Scientist: What chemistry does a binder face on the iron-sulfur subunit of ubiquinol-cytochrome c reductase, the Rieske protein of respiratory complex III? The site mixes an exposed strand, whose backbone can pair with another strand, with greasy side chains and several acids. A binder has to satisfy all three at once. The target is this chain: MADSVKLEEPNTGVEQGRRDFLYIATGAFGALGVGVGVWPLIDQMNPDASVKALASIEVDISTVGEGESLTVNWRGKPVFIRHRTAAEIQASVDTPLSELKDPQTDAERAEKPEWLIMVGVCTHLGCIPLGEAGEYNGWFCPCHNSAYDTAGRIRKGPAPLNMEIPEYEFLSDTKIKIG
The starting binder is a nanobody, numbered straight along the chain shown: QVQLQESGGGLVQAGGSLTLSCAVSGLTSSIDVMGWFRQAPGKEREFVAAIRWSDGSAYYTDSVKGRFTISRDNAKNTVFLQMNSLKPEDTAVYYCAAEVSIPLSGGGAILTKRYWGQGTQVTVSS

Predicted structure:
């Protein structure tokens, strides 16, 4: 009597139930924690301003000269906005897709060739790359020596993917909306 | 106006050493990163080394690791490149660069601007 029921439940059922409960409790606690933490902020703030500040931002680019970059914070991450030189654009366009580890054309990454907008986070482990650096004169991530080209495409090192292009649109010649 | 002045270049035999320095003047904002680039004849300018101004973290292209050391003197706004065990393929014009962060009014936006020196020639003879 003691172990026929306990043998089938105590080790297999209890251990499986504890693992399942831990996974479910962790997931449920995580979802509740996010909901509880965000809900009071939304209720106490102007929801349109608070939600739009988290979801999207508008950026004035009129002060960004050719060969200069602007960094803004969006969703807790840096976003690089670069006014690319003709040489930088040409270097990207001239690169054959067959040489790329994560193939994308320059046109797929920059709606207007002179404006590169991308999330400035290395796709390896999330370090912040240095601009105008590395073997391809684009971005260089110093944490593990990932080198990106002038369109932010991964060329060398451990990063698996190009730097992310966020959703954005030009509102005018001098303003963009990110997100 | 921000200006970068390199010094310390010259002719040296293979296996020899040189120290480059670069001083920044005319700053109205803070330095974020300084570094060295080089350009051999007929080649594109290539990254050599950089140092983050805030914590002194140093980064090198693979071909110079273990031979070159970048360092800084924060008080003098000066960056140095100690080049040891020089090889003929290190022959180039070496350019200093500074990345300056300029906070823009009315927001969290930071304009980053790169300034270049005029370059100093390093020639390594065999």
């Amino acid at each position: 009597m003691a172990d026929s029921v306990k043998l089938e439940e105590p080790n297999t059922g209890v251990e499986q139930g504890r693992r399942d409960f831990l996974y479910i409790a962790t997931g449920a606690f995580g979802a509740l924690g996010v909901g509880v933490g965000v809900w009071p902020l939304i209720d106490q703030m102007n929801p349109d301003a608070s939600v739009k500040a988290l979801a999207s931002i508008e950026v004035d680019i009129s002060t960004v000269g050719e060969g200069e970059s602007l960094t803004v914070n969006w969703r807790g991450k840096p976003v690089f906005i670069r006014h690319r030189t003709a040489a930088e654009i040409q270097a990207s366009v001239d690169t054959p897709l067959s040489e790329l580890k994560d193939p994308q054309t320059d046109a797929e990454r920059a709606e207007k060739p002179e404006w590169l907008i991308m999330v400035g986070v290395c796709t390896h482990l999330g370090c912040i790359p240095l601009g105008e650096a590395g073997e391809y004169n684009g971005w260089f991530c110093p944490c593990h020596n990932s080198a990106y080209d002038t369109a932010g495409r991964i060329r060398k090192g451990p990063a698996p993917l190009n730097m992310e292009i966020p959703e954005y649109e030009f509102l005018s010649d001098t303003k963009i909306k990110i997100g | 106006q921000v200006q970068l002045q390199e010094s310390g270049g010259g002719l040296v035999q293979a296996g020899g050493s040189l120290t480059l320095s670069c001083a920044v003047s005319g700053l109205t904002s803070s330095i974020d990163v300084m570094g060295w680039f080089r350009q051999a004849p007929g080649k594109e300018r290539e990254f050599v080394a950089a140092i983050r101004w805030s914590d002194g973290s140093a980064y090198y292209t693979d071909s110079v690791k273990g031979r070159f050391t970048i360092s800084r003197d924060n008080a003098k706004n000066t960056v140095f490149l100690q080049m040891n065990s020089l090889k003929p393929e290190d022959t180039a014009v070496y350019y200093c660069a500074a990345e300056v962060s300029i906070p823009l009014s009315g927001g969290g936006a930071i304009l980053t601007k790169r300034y270049w020196g005029q370059g100093t020639q390093v020639t390594v003879s065999s």

Colleague: Its long CDR3 does most of the work. Binder I110 and T112 make backbone-to-backbone hydrogen bonds with target T71 and S69, like neighbouring strands. L104 and A109 pack on target L70, and L111 on V64. K113 forms a salt bridge with E68, while R114 packs on E132 and its side chain hydrogen-bonds to the backbone of G131 and E132. Binder E99, itself an acid, sits close to E132. Outside CDR3, framework F37 and F47 pack around target A133, and CDR2's Y59 packs on P142. All of this, structures and binding effects alike, is computed; none of it is measured.

Scientist: Take two changes in the CDR3 strand, I110T/T112Y. What happens?

Colleague: Predicted affinity falls. In the parent sequence both residues pair with the target strand through their backbones. In the mutant, T110 only grazes L7, L70 and T71, and Y112 packs on T71 instead of bonding to S69. The whole pose shifts. Losing both strand-pairing bonds probably costs more than the new ring contact returns.

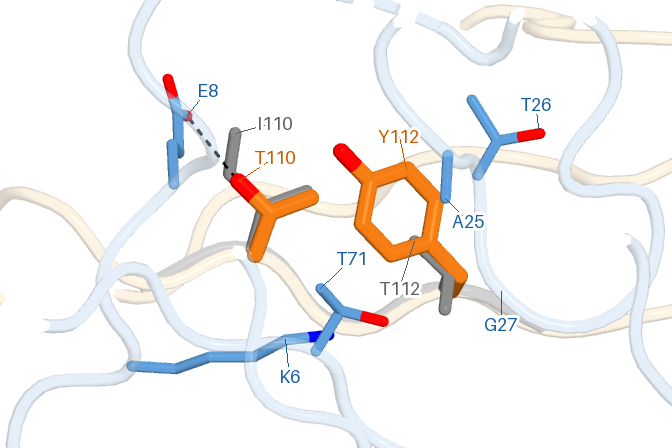
Close-up of I110T/T112Y, with the old side chains gray, the new ones orange and target residues, including T71, K6 and E8, blue. Throughout, dashed lines are the polar contacts of just the one model drawn; the discussion ignores those that don't recur across predictions.

Scientist: The parent sequence is still the starting one, then. What about R52E in CDR2 with K113S in CDR3?

Colleague: This mutant scores far below the parent sequence. R52 lies lightly against target I128, L130 and P142, and K113 holds the salt bridge with E68. With both changed, the model finds no placement it can trust, so there are no new contacts to read. A likely reason is charge: two positive side chains disappear from a binder that faces an acidic surface.

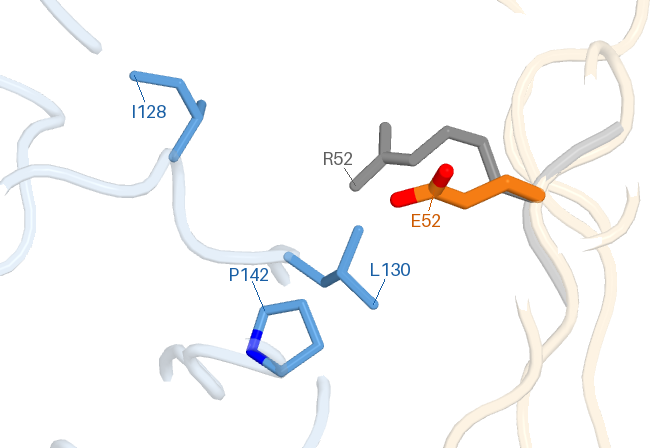
Close-up of R52E, the variant laid onto the earlier design's pose, near target I128, L130 and P142.

Scientist: With the starting sequence still the parent, consider D32A in CDR1 and T112F in CDR3.

Colleague: It is expected to be a weaker binder. Residue 32 has no steady contact with the target before or after. F112 packs on target T71, but the backbone bond between position 112 and S69 is gone, and A109 no longer packs on L70 in the shifted pose. The bulky ring may be disturbing the strand pairing, though the two changes are not separated.

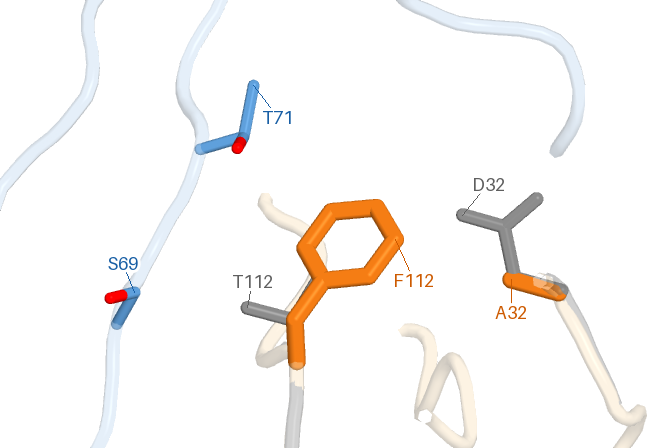
Close-up of T112F/D32A, the old binder laid onto the new pose, with target S69 and T71.

Scientist: And two enlarged greasy residues, V33I in CDR1 with L111F in CDR3, on that same parent?

Colleague: Binding is predicted to diminish. I33 does gain something, packing on target L130 where V33 only brushed it. F111, however, leaves V64 and packs on L70. The pose shifts, A109 loses its packing on L70, and T112 loses its backbone bond to S69. Phenylalanine is probably too large to take leucine's place against V64.

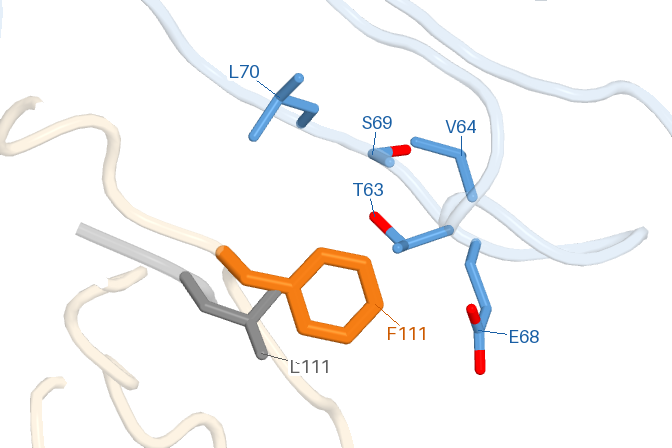
Close-up of L111F, the old binder laid onto the new pose, with target V64, L70 and neighbouring residues.

Scientist: Next, two aromatic rings on the unchanged parent: R52W in CDR2 and G107F in CDR3.

Colleague: The mutant scores below the parent sequence. W52 has no steady contact, so even the light touches of R52 are lost. G107 has no steady contact to begin with; F107 packs on target E58. The pose moves and A109 again comes away from L70. A purely greasy ring against a charged glutamate is a poor match, which may be part of the problem.

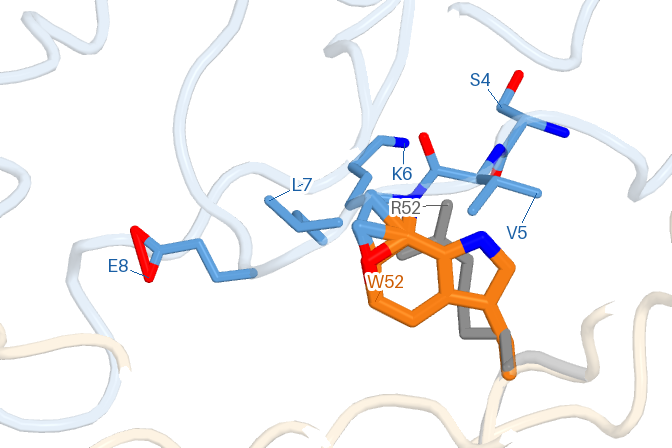
Close-up of R52W, the old binder laid onto the new pose, with target S4, V5, K6, L7 and E8.

Scientist: Now E99P with G107Y, both in CDR3, again on the starting sequence.

Colleague: Predicted affinity rises. E99 sits near target E132, acid facing acid; P99 makes no steady contact but carries no charge. Y107 packs on target I57 and forms a backbone-to-backbone bond with N73. The pose shifts, R114 gains a salt bridge with E132, and A109 loses its packing on L70. Relief of the repulsion at E132 plausibly helps, but the pair cannot tell us how much each change contributes. Both are carried forward, so the parent sequence now has P99 and Y107.

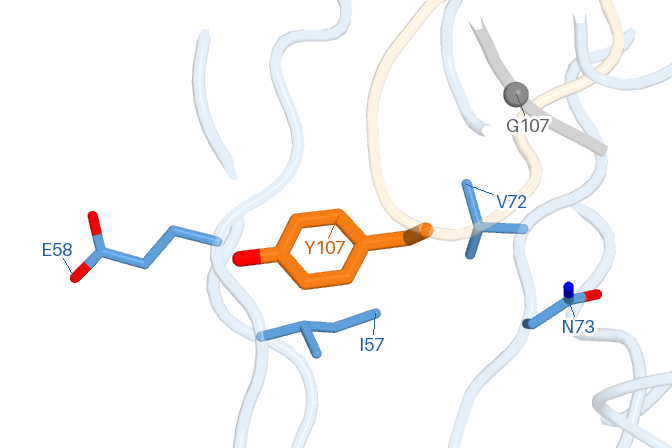
Close-up of G107Y, the old binder laid onto the new pose, with target I57, E58, V72 and N73.

Scientist: On that new parent, what do P99K and T112Y do together?

Colleague: They are predicted to boost binding by a large margin. The side chain of K99 hydrogen-bonds to the backbone of target G131, where P99 did nothing steady. Y112 keeps the backbone bond with S69 that T112 made. R114 gives up its own bond to G131's backbone as the pose shifts. A positive charge probably suits the neighbourhood of E132 better than proline does. T112Y also appears in the weaker I110T/T112Y mutant, so the tyrosine's effect seems to depend on its surroundings. The parent sequence now carries K99, Y107 and Y112.

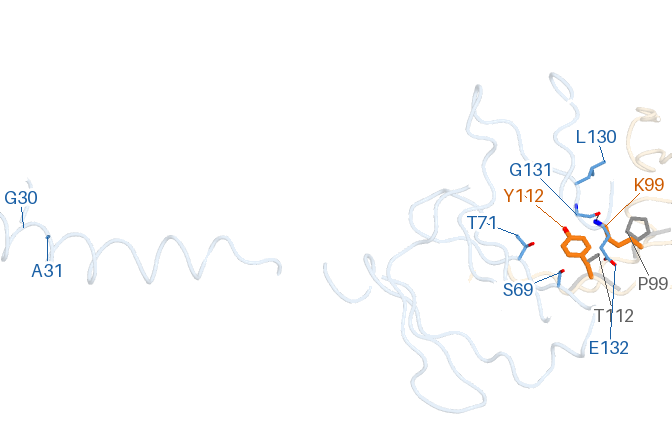
Close-up of P99K/T112Y, with target S69, T71, G131, E132 and nearby residues.

Scientist: Keeping those three, try Y59K in CDR2 and G108L in CDR3.

Colleague: Predicted affinity falls steeply. In the parent sequence Y59 packs on target L130, F140 and P142, and G108 lightly touches T71 and N73. The mutant has no pose the model trusts, so its contacts cannot be compared. Lysine has no aromatic ring to offer that greasy patch, which is one plausible cause; the leucine could be another.

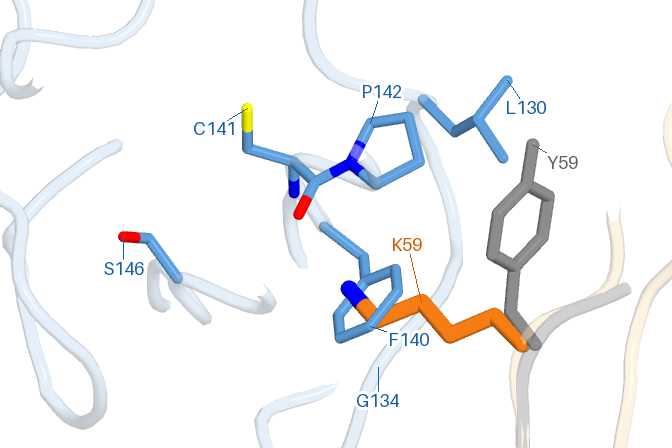
Close-up of Y59K, the variant laid onto the earlier design's pose, with target L130, F140, P142 and their neighbours.

Scientist: The parent stands. What of L111G with Y112I, side by side in CDR3?

Colleague: It is expected to be a much weaker binder. L111 packs on target V64, and Y112 holds the backbone bond with S69. Once again no reliable placement emerges. Glycine has no side chain to fill the space against V64, so lost packing is a fair guess, but the share owed to Y112I is unknown.

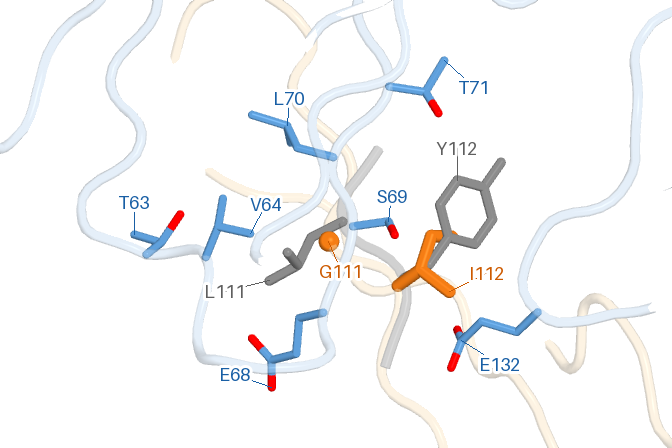
Close-up of L111G/Y112I, the variant laid onto the earlier design's pose, with target V64, S69, L70 and nearby residues.

Scientist: Position 59 could take a greasy residue instead. Does Y59L with K113Y work on the same parent?

Colleague: It scores far below the parent sequence. Y59 packs on L130, F140 and P142, and K113 packs on the acid E68. The model cannot place this mutant with confidence either. Leucine is greasy but lacks tyrosine's ring, and tyrosine at 113 lacks lysine's charge opposite E68. Either loss could matter.

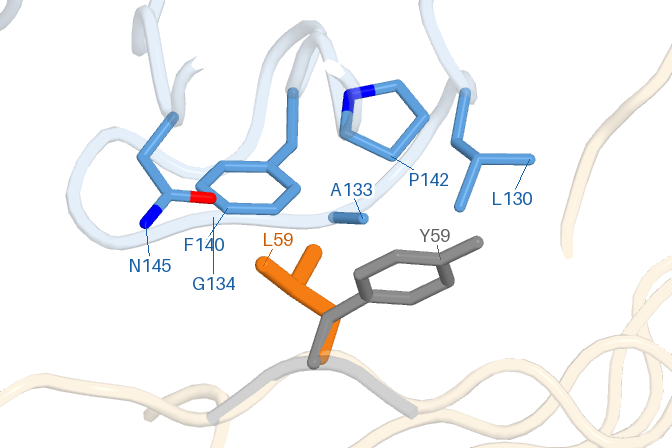
Close-up of Y59L, the variant laid onto the earlier design's pose, with target L130, F140, P142 and nearby residues.

Scientist: Then a bigger ring at 107: Y107W with A109G, parent unchanged.

Colleague: Binding is predicted to diminish strongly. W107 packs on target V59 rather than I57 and loses the backbone bond with N73. G109 keeps the light touches that A109 has on L70, T71 and V72. There are gains: Y112 now packs on T71, and R114's side chain bonds to the backbone of G131. They do not make up the deficit, perhaps because the larger tryptophan cannot sit where tyrosine does.

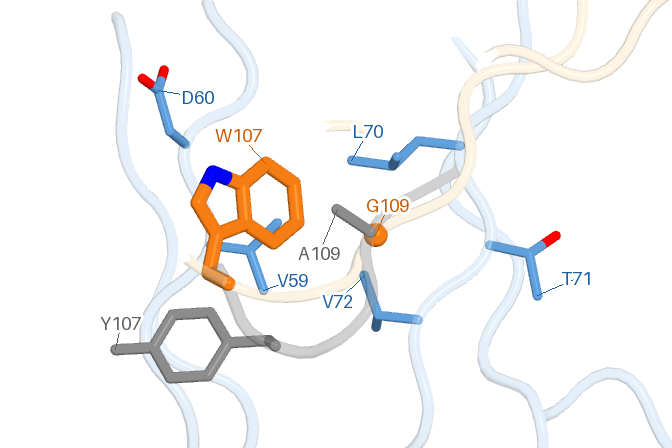
Close-up of Y107W/A109G, the old binder laid onto the new pose, with target V59, D60, L70, T71 and V72.

Scientist: And an acid at that position, Y107D, alongside G108A?

Colleague: A large drop in predicted affinity. D107 has no steady contact, so both the packing on I57 and the backbone bond with N73 vanish. A108 still lies lightly against T71 and N73, and now V72. Aspartate is small and charged, with no ring to cover I57, which probably explains part of the loss.

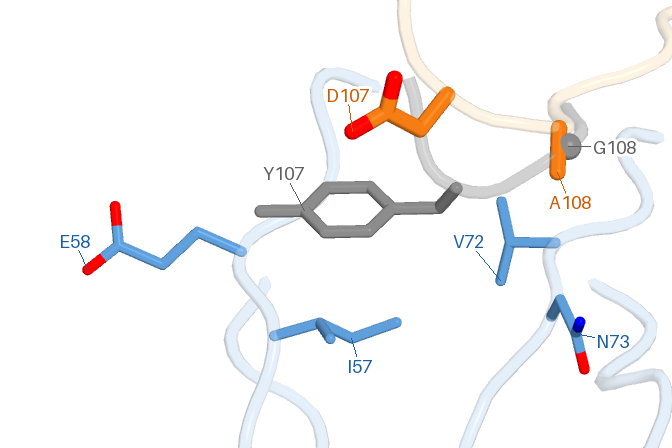
Close-up of Y107D/G108A, with target I57, E58, V72 and N73.

Scientist: Staying with the same parent, R52K is a mild swap. Pair it with A109M.

Colleague: The mutant scores below the parent sequence, though without the collapse seen in some others. K52 lightly touches only L130, where R52 also reaches P142. M109 packs on target L70 and V72, and L111 adds packing on L70. On paper that is more greasy contact, so the listed contacts do not explain the fall.

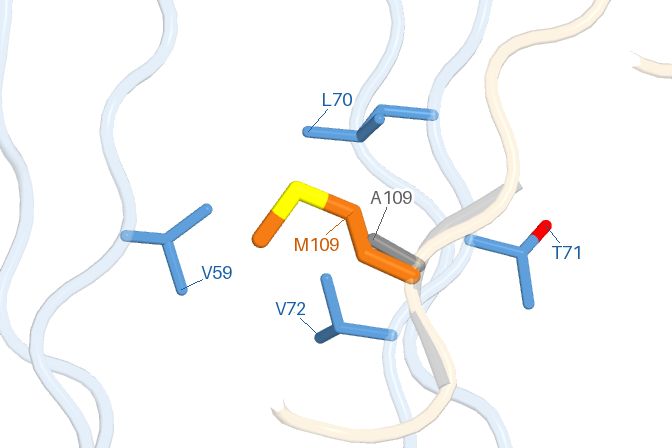
Close-up of A109M, with target V59, L70, T71 and V72.

Scientist: What about A109T with L111R, which puts a charge into the greasy stretch?

Colleague: It is expected to be a far weaker binder. A109 makes only light contact in the parent sequence, whereas L111 packs on V64. The model gives no dependable pose for the pair. A charged arginine facing the greasy V64 is a likely liability, but A109T is not tested apart from it.

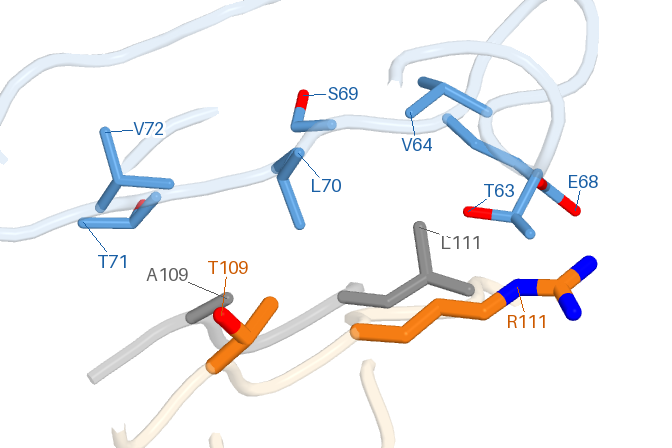
Close-up of L111R/A109T, the variant laid onto the earlier design's pose, with target V64, L70, V72 and nearby residues.

Scientist: Same parent, now G108D and R114Q.

Colleague: Predicted affinity falls heavily. R114 packs on target E132, forms a salt bridge with it and hydrogen-bonds to its backbone; Q114 makes no steady contact at all. D108 only brushes W39, L54 and N73. The pose shifts, and Y107 loses its backbone bond with N73. Glutamine is neutral, so it cannot replace the charge pairing with E132, a probable contributor.

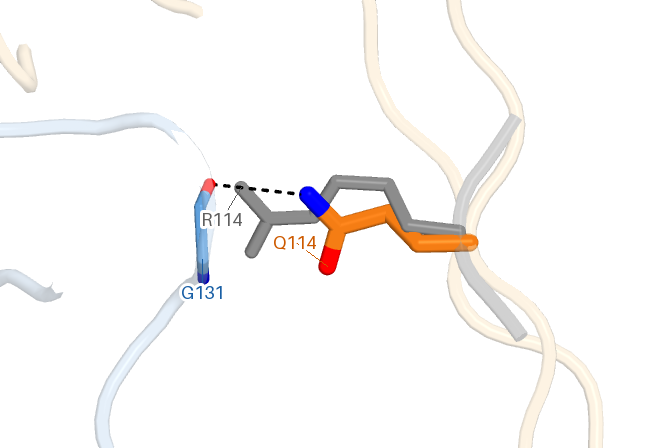
Close-up of R114Q, the old binder laid onto the new pose, with target G131.

Scientist: G108S with I110L looks gentler. How does that fare?

Colleague: Poorly: it scores far below the parent sequence. Yet S108 keeps the light touches on T71 and N73, and L110 keeps the backbone bond with T71. The one listed loss is Y107's packing on I57. That seems too little to account for so large a drop, and the contacts offer no fuller answer.

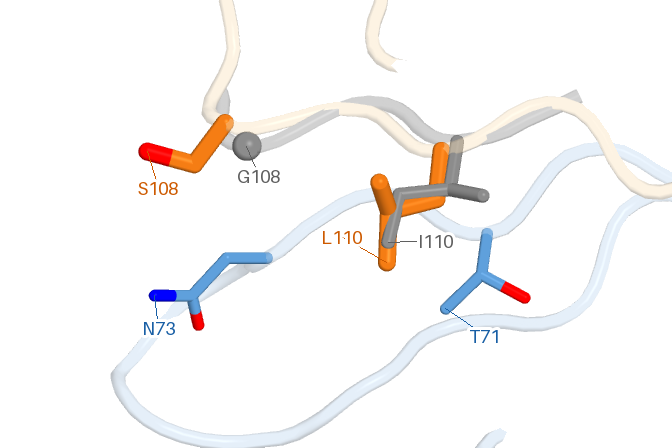
Close-up of I110L/G108S, with target T71 and N73.

Scientist: Does G108D behave differently beside R52L, with R114 left in place?

Colleague: Binding is still predicted to diminish greatly. L52 packs on L130, and D108 packs on N73, pairs with its backbone and makes a further hydrogen bond to it. But Y107 loses both its bond with N73 and its packing on I57. The new residue seems to take N73 at the tyrosine's expense.

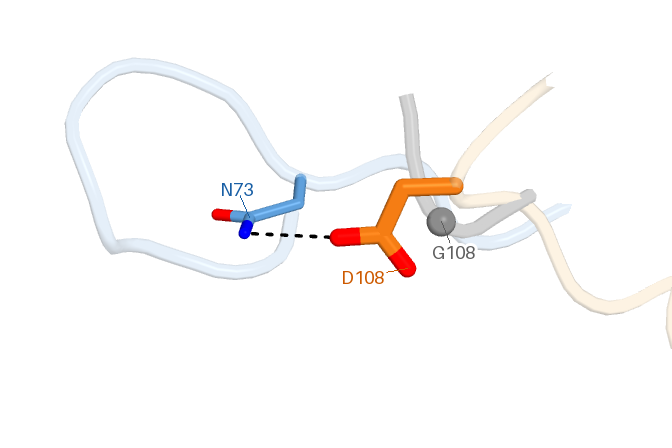
Close-up of G108D, with target N73.

Scientist: And Y107Q with L111F, on the parent with K99, Y107 and Y112?

Colleague: Predicted affinity drops sharply. Q107 has no steady contact, so I57 and N73 are both abandoned. F111 swaps V64 for V59, L70 and V72. As the pose shifts, F37 packs on A133, F47 trades G134 for F140, and D62 hydrogen-bonds to N145, while Y59 loses L130 and F140. Glutamine's lack of a ring may hurt at I57, and the larger F111 again sits away from V64.

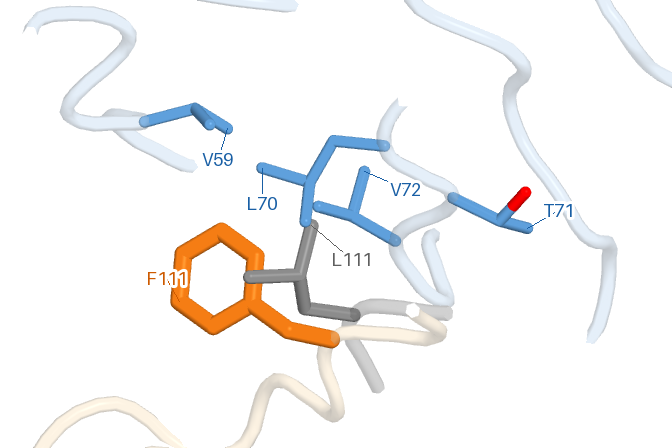
Close-up of L111F, the old binder laid onto the new pose, with target V59, L70, T71 and V72.

Scientist: Which design is best overall, and what separates it from the start?

Colleague: The parent sequence with E99K/G107Y/T112Y. It is predicted to bind far better than the start, and the model is confident of its interface. The full chain is: QVQLQESGGGLVQAGGSLTLSCAVSGLTSSIDVMGWFRQAPGKEREFVAAIRWSDGSAYYTDSVKGRFTISRDNAKNTVFLQMNSLKPEDTAVYYCAAKVSIPLSGYGAILYKRYWGQGTQVTVSS

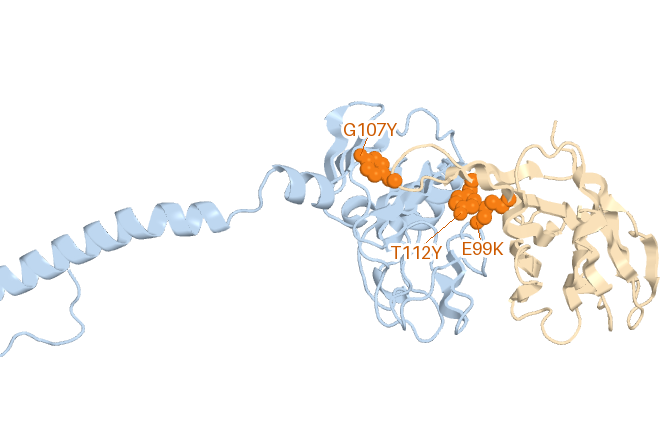
The whole final complex, with the target pale blue, the binder pale orange and the side chains that differ from the start shown as orange spheres.

Scientist: So what does this target want from a binder?

Colleague: The predictions favor a CDR3 strand that pairs with target S69, T71 and N73 through its backbone, with side chains matched to what lies around it. Opposite the acids, they favor positive charge: K99 by G131 and E132, R114 on E132, K113 on E68. An acid at 99 is best avoided. L111 suits V64; phenylalanine, glycine and arginine there all accompany losses. Y59 suits the patch of L130, F140 and P142, where lysine and leucine both fail in pairs. At 107, tyrosine is favored over phenylalanine, tryptophan, aspartate and glutamine.

Some advice is less certain, because the changes come in pairs. Keeping G108 looks prudent, since leucine, alanine, serine and aspartate all appear in much weaker mutants. Keeping I110, A109 and R52 is also the safer choice, though the contacts don't always show why. Y112 belongs to the best design, but its benefit is never isolated. Above all, extra contact is no guarantee: a new side chain that packs well can still score lower, especially if it displaces Y107 or the strand pairing.